The binder, a 115-residue nanobody, covered a patch of strands and adjoining loops on MmpS5 from Mycobacteriaceae. This surface mixed aromatic, proline and aliphatic side chains with several charged ones. All structures and binding outcomes described here are predictions, with no experimental affinity data behind them.

Target sequence: GPLGSDDPEPFDPKVVTYEIFGTPGAVVDINYLDLDARTQRVNDVTLPWSITLSTTAPSALAHIVAQGNADHIGCRIIVDGELRVESVSTGVNAQTYCIEKSA

Starting nanobody sequence: QVQLVESGGGLVQAGGSLRLSCAASGFTFKLSDMYWYRQAPGKEREWVAAISISLLLIEYADSVKGRFTISRDNAKNTVYLQMNSLKPEDTAVYYCYVYKSGDYWGQGTQVTVSA

Structure prediction before any mutation:
């Protein structure tokens, strides 16, 4: 059909979960993209932490960064129940980030 | 709904061993980090051990390192705590814990270590 009339039909919601884990009780600052590519900032968060977001878009950019005073800090991006990326960093003031370009 | 059920507690002499189990249901166990905490009478609940989903992170509180071992069996949706060389100061109610959009605790299992 014409342009515009071939837009994808709405899908079942795509569900993206960000998780930040590590040394229990550690306090970290988190920056993540919501599924509309807007930056969200959460400060002074005690681990473990997670947030679950949804979208009807066929894909989305998922990106999360966390940093804080923890011996170990890790991130995960889970899309529709499947682990897509995990990263773990160690050391003083360690920073972790996870990106999934086609969530 | 999330359910966590601990078992395996009991009375044991100092130097003895116990193995705790936590049977989990109501969430995707293999995609969840699992934790053990304990609470002695008159004290705050304290973290004991953690095990991540990928096993890249297995951590213990300093007071139990070398004596306790956490493990998991994803086929049985169960996390374990093997406690060796038990001391009277290990006496506590032991709790299984998971964070999934909120905090979920089991009912706990009592461990009592006599001198």
């Amino acid at each position: 059909g014409p342009l515009g009339s071939d837009d994808p039909e709405p899908f079942d919601p795509k569900v993206v979960t960000y998780e930040i884990f590590g040394t229990p009780g550690a306090v970290v600052d988190i920056n993540y993209l919501d599924l509309d590519a807007r930056t969200q900032r959460v400060n002074d968060v005690t681990l473990p932490w997670s947030i679950t977001l949804s979208t009807t878009a066929p894909s989305a950019l998922a990106h999360i960064v966390a940093q804080g005073n923890a011996d170990h800090i890790g991130c995960r991006i889970i899309v529709d129940g499947e682990l897509r990326v995990e990263s773990v960093s160690t050391g003083v003031n360690a920073q972790t980030y996870c990106i999934e370009k086609s969530a | 709904q999330v359910q966590l059920v601990e078992s395996g507690g009991g009375l044991v002499q100092a130097g003895g061993s116990l193995r705790l189990s936590c049977a989990a249901s109501g969430f995707t166990f293999k995609l969840s980090d699992m934790y053990w905490y304990r609470q002695a009478p008159g004290k705050e609940r304290e973290w004991v051990a953690a095990i991540s989903i990928s096993l890249l992170l297995i951590e213990y509180a300093d007071s139990v390192k070398g004596r306790f071992t956490i493990s998991r069996d994803n086929a049985k949706n169960t996390v374990y705590l093997q406690m060796n060389s038990l001391k009277p100061e290990d006496t506590a109610v032991y709790y299984c814990y998971v964070y999934k959009s909120g905090d979920y605790w089991g009912q706990g299992t009592q461990v009592t270590v006599s001198a």

Residues are numbered sequentially along each chain, not by an antibody scheme. In the starting model, CDR1 formed a salt bridge from Asp33 to target Arg76, and Tyr35 joined framework Trp47 against target Pro24. CDR2 lay across the strands bearing target Phe21, His72, Glu86 and Val88, while CDR3 reached target Glu19 and the stretch from Pro48 to Ser50. Each step made one or two substitutions in the best nanobody so far, termed the parent sequence, and was judged against it.

The first step, Leu57Glu, was predicted to destabilize the complex severely. Leu57 in CDR2 had rested against the rings of target Phe21 and His72, whereas the variant could not be placed reliably on the target. A carboxylate is costly to withdraw from water and was probably a poor substitute for leucine beside these rings.

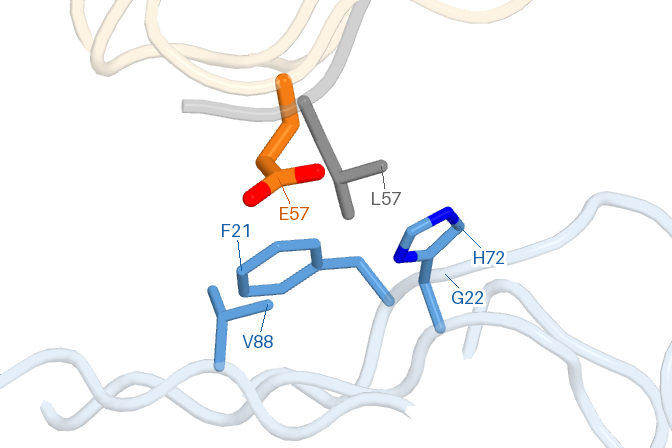
Leu57Glu is laid onto the parent pose near target Phe21, Gly22, His72 and Val88, with the old side chain gray, the new one orange and target residues blue. Here and below, any dashes link polar atoms that lie close in one sampled model; a bond that most other predictions lack is treated as absent in the text.

The Leu56Lys variant was predicted to gain affinity and became the parent sequence. Both side chains at this CDR2 position lay against target Val88, so the contacts alone did not explain the gain. Lysine can pack through its methylene groups while leaving its charged tip in water, and that charge may have suited nearby target Glu86, although no salt bridge was seen.

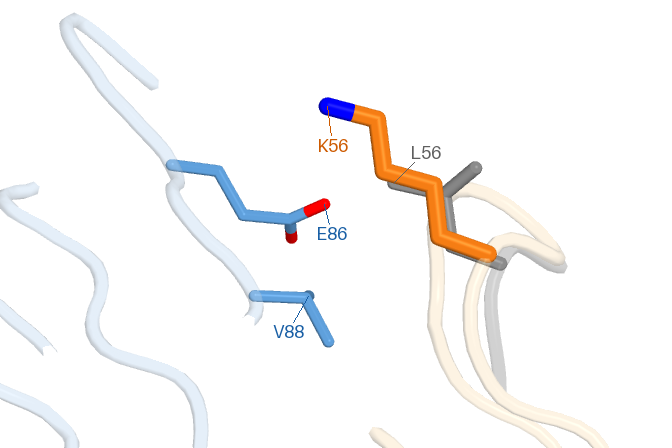
Leu56Lys is shown with target Glu86 and Val88.

Combining Lys56Gly with Ser101Asn weakened predicted binding greatly. In the parent, Lys56 had covered target Val88 and Ser101 in CDR3 had only grazed target Ser50; the variant yielded no dependable model of the complex. Glycine would remove the side-chain packing and could loosen CDR2, but the effects of the two substitutions could not be separated.

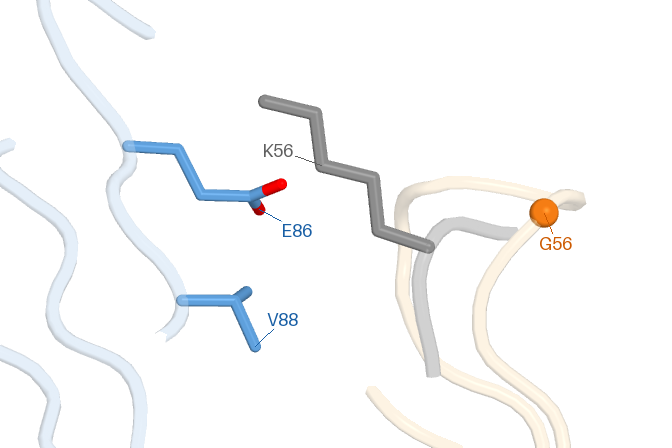
Lys56Gly is laid onto the parent pose beside target Glu86 and Val88.

The outcome of Tyr99Asp was a large predicted destabilization. Tyr99 in CDR3 had spread across target Pro48, Trp49 and Ser50, and with aspartate the binding mode became uncertain. A short, charged side chain presumably could not replace the broad face of an aromatic ring on this surface.

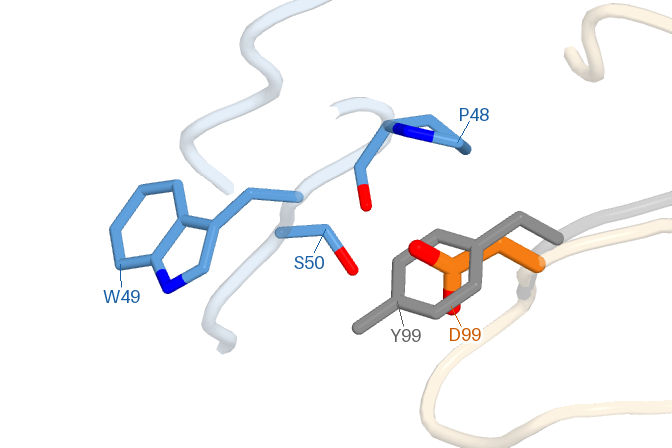
Tyr99Asp is shown with target Pro48, Trp49 and Ser50.

The Ser54Phe variant was expected to lose much of its affinity. Ser54 in CDR2 had hydrogen-bonded to target Glu86, and no convincing pose emerged after its replacement. Phenylalanine has no hydroxyl to offer the carboxylate, and its ring may also have been too bulky for the site.

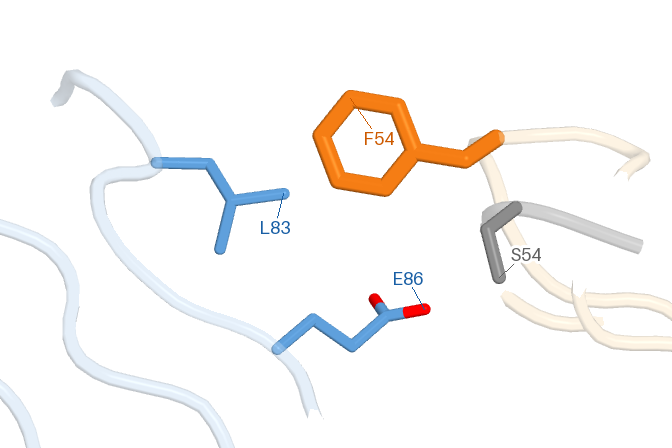
Ser54Phe is shown with target Leu83 and Glu86.

Tyr99Gly weakened modelled binding sharply. It removed the side chain that had covered target Pro48, Trp49 and Ser50, and left the nanobody without a well-defined position on the target. Because glycine adds no charge, the result suggested that losing the ring was damaging in itself, although extra backbone flexibility may have contributed.

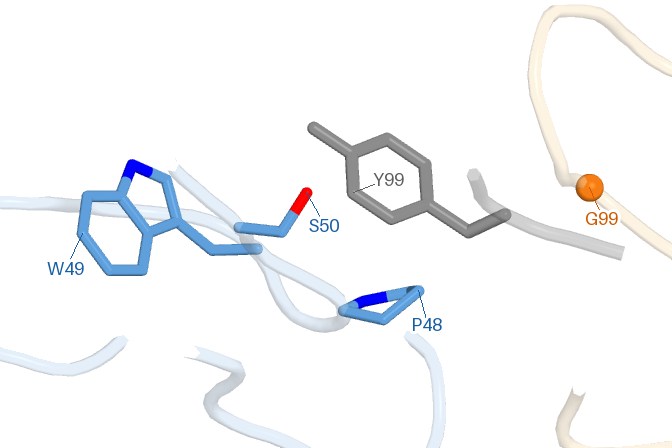
Tyr99Gly is shown with target Pro48, Trp49 and Ser50.

For Asp33Asn, the computed outcome was a far less stable complex. In the parent, Asp33 had lain against target Phe21 as well as pairing with target Arg76, while the variant could not be docked with confidence. Asparagine is nearly the same size and shape but is neutral, which pointed to the negative charge as an important feature of this position.

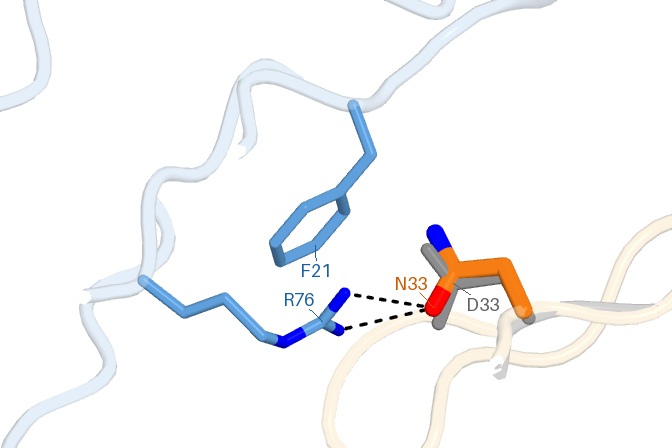
Asp33Asn is shown with target Phe21 and Arg76.

The Ser54Thr variant was predicted to bind with higher affinity and was carried forward alongside Lys56. Threonine retained the hydrogen bond to target Glu86 and also packed against that residue. Its extra methyl group probably improved the fit without displacing the hydroxyl. Taken with the phenylalanine result, this suggested room for a little more bulk provided the hydrogen bond was preserved.

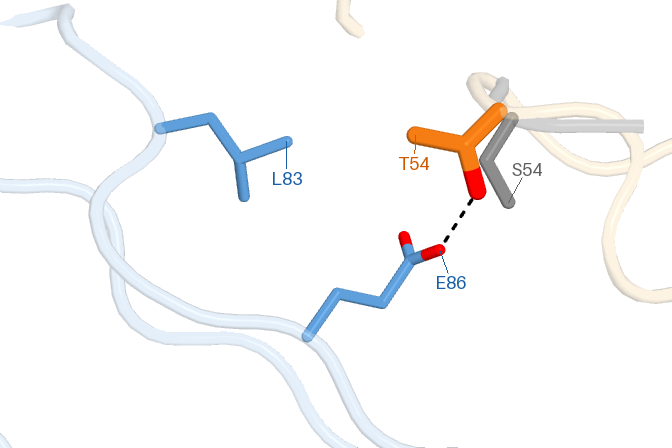
Ser54Thr is shown with target Leu83 and Glu86.

The effect of Lys100Tyr on predicted binding was to weaken it greatly. Lys100 in CDR3 had formed a salt bridge with target Glu19, and the tyrosine variant had no trustworthy pose. Either the loss of positive charge or the difficulty of accommodating a rigid ring could have been responsible.

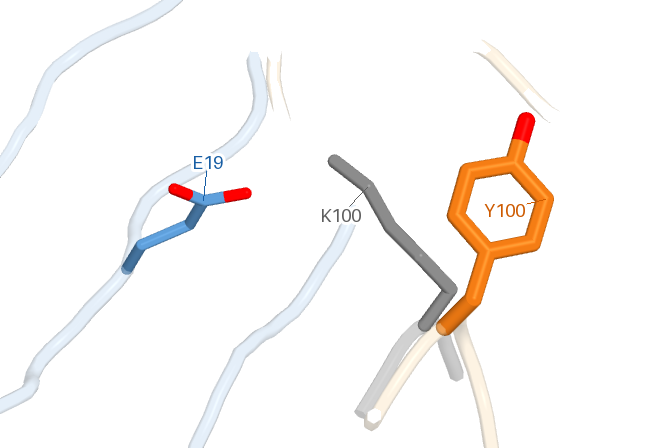
Lys100Tyr is shown with target Glu19.

Glu59Pro stabilized the modelled complex and entered the parent sequence. Glu59 in CDR2 had hydrogen-bonded to target Thr23 and packed against Thr23 and His72, but it also sat near the like charge of target Asp71. Pro59 only brushed His72. Nanobody Leu57 gained contact with target Ile73 and Val88 while leaving Gly22, and nanobody Ile53 lost contact with target Leu83. Relief of charge repulsion and the reseating of Leu57 may together have outweighed the lost hydrogen bond.

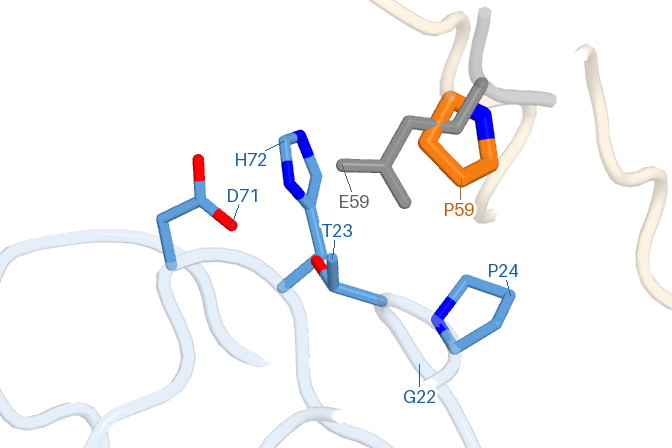
Glu59Pro is shown with target Gly22, Thr23, Pro24, Asp71 and His72.

The Lys56Leu variant, which restored the starting residue, was predicted to lose affinity by a wide margin. Leucine kept the contact with target Val88 and added one with Glu86. Elsewhere, nanobody Ile53 regained target Leu83, and Leu57 parted from target Ile73. The added packing did not translate into a benefit, perhaps because it put a nonpolar group against a carboxylate. Lysine was thus preferred to leucine in both backgrounds tested.

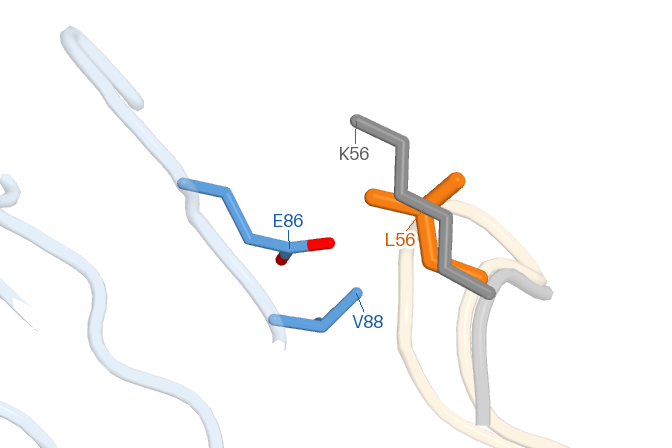
Lys56Leu is shown with target Glu86 and Val88.

Together, Tyr97Met and Ser101Ala strengthened predicted binding, and both were retained. These CDR3 positions were peripheral: Tyr97 had skimmed target Pro48 and Met97 made no persistent contact, while Ala101 lightly touched target Ser50, where Ser101 had no stable contact in the parent. Packing increased elsewhere, with nanobody Tyr35 reaching target Pro48, Trp47 reaching target Thr23 and Tyr99 settling against target Ser50.

The benefit may therefore have been indirect, and could not be assigned to either substitution alone. It came despite loss of the salt bridge between Lys100 and target Glu19, suggesting that this bridge was dispensable here and might not fully explain the earlier Lys100Tyr result.

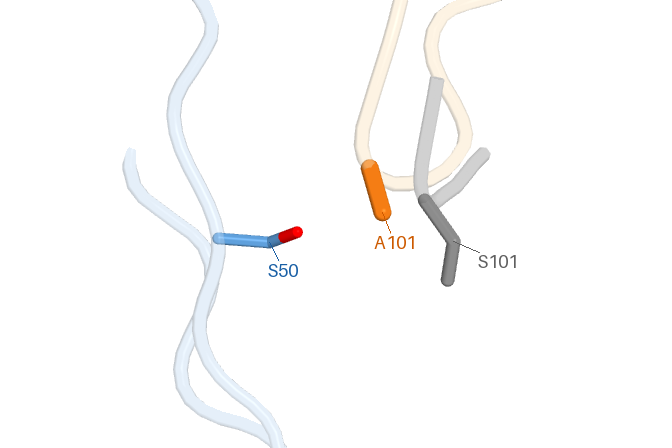
Ser101Ala is shown with target Ser50.

The outcome of Tyr35Val was a marked destabilization of the predicted complex. Tyr35 had spanned target Pro24 and Pro48, whereas valine reached only Pro24. Nanobody Ala50 also came into contact with Pro24, apparently without compensating. Aromatic rings pack well against proline, and valine was probably too short to bridge the two loops.

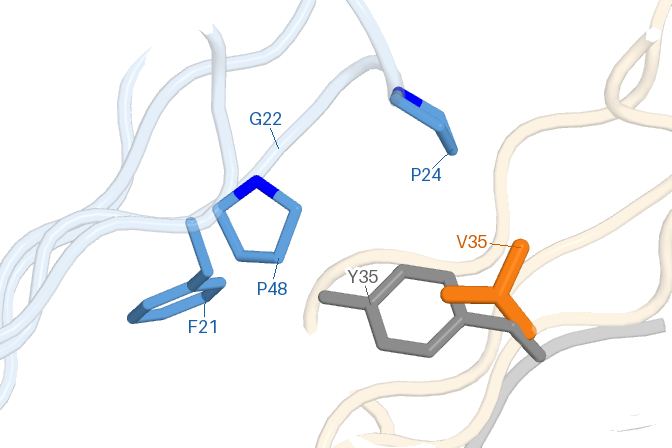
Tyr35Val is shown with target Phe21, Gly22, Pro24 and Pro48.

The Tyr35His variant was predicted to have far lower affinity than the parent. Histidine lost target Pro48 and scarcely met Pro24. Nanobody Asp33 and Ser52 also came away from target Phe21, and Trp47 from target Thr23, although Ile53 recovered target Leu83 and Lys100 its salt bridge with target Glu19. A smaller, more polar ring seemed insufficient, and the wider changes implied that Tyr35 helped seat its neighbours.

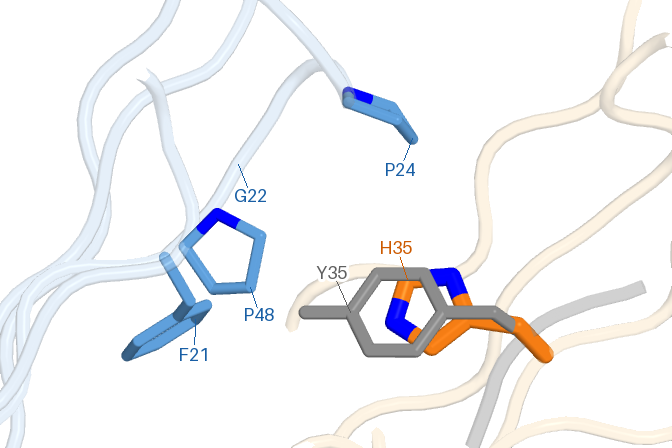
Tyr35His is shown with target Phe21, Gly22, Pro24 and Pro48.

Tyr99Phe left predicted binding about as it was, and the parent sequence was kept. Phenylalanine preserved the packing against target Pro48 and Trp49 but not against Ser50. Set beside the aspartate and glycine results, this indicated that the ring supplied most of the benefit and the hydroxyl little.

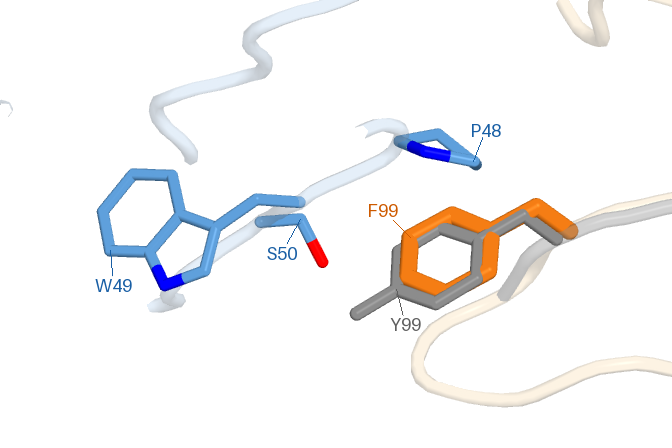
Tyr99Phe is shown with target Pro48, Trp49 and Ser50.

Pairing Asp33Glu with Tyr35Met was predicted to destabilize the complex heavily. The parent residues had engaged target Phe21 and Arg76, and target Pro24 and Pro48, respectively, but the variant's placement could not be established. Glutamate kept the charge on a longer side chain that may have fitted poorly, while methionine lacked the flat ring of tyrosine. Either substitution, or both, could have caused the loss.

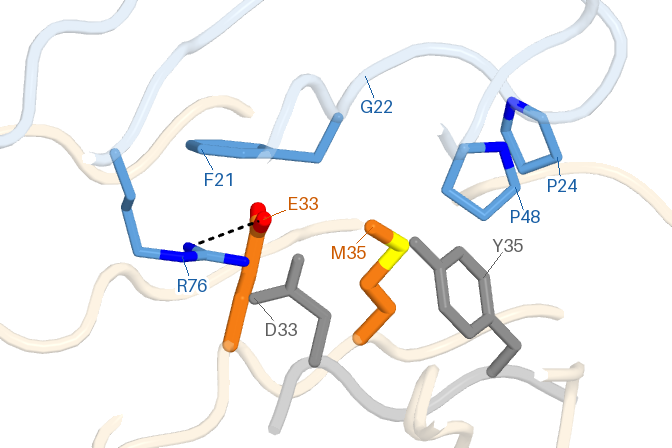
Asp33Glu and Tyr35Met are shown with target Phe21, Gly22, Pro24, Pro48 and Arg76.

The best design overall carried Ser54Thr, Leu56Lys, Glu59Pro, Tyr97Met and Ser101Ala. It was predicted to bind far better than the starting nanobody, and its interface was modelled with confidence.

Final nanobody sequence: QVQLVESGGGLVQAGGSLRLSCAASGFTFKLSDMYWYRQAPGKEREWVAAISITLKLIPYADSVKGRFTISRDNAKNTVYLQMNSLKPEDTAVYYCMVYKAGDYWGQGTQVTVSA

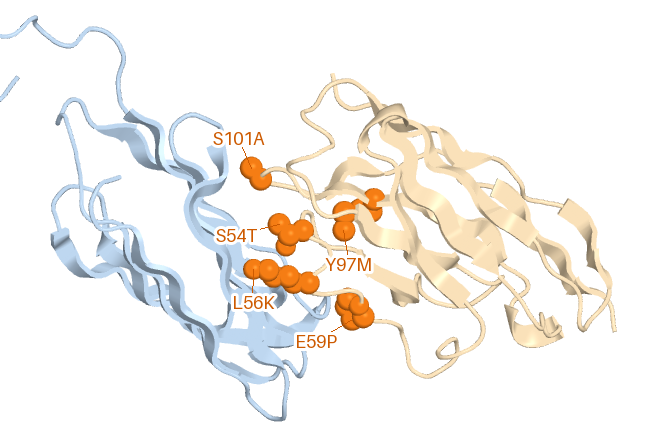
The whole final complex is shown with the target pale blue, the nanobody pale orange and the side chains that differ from the start as orange spheres.

Overall, the predictions favored large aromatic side chains against the target's prolines: tyrosine at nanobody position 35 across Pro24 and Pro48, and tyrosine or phenylalanine at 99 against Pro48 and Trp49. They also favored a short acidic residue at 33 facing target Arg76, and nonpolar leucine at 57 against target Phe21, His72, Ile73 and Val88. Near target Glu86 and Val88, the preferred residues were a small hydroxyl-bearing one at 54, with threonine ahead of serine, and lysine at 56. Proline was preferred to glutamate at 59, near target Asp71, while Met97 and Ala101 were supported only as a pair.

The predictions argued against acidic side chains at 57 and 99, smaller residues at 35 or 99, loss of the charge at 33, leucine at 56, and the bulky rings tried at 54 and 100.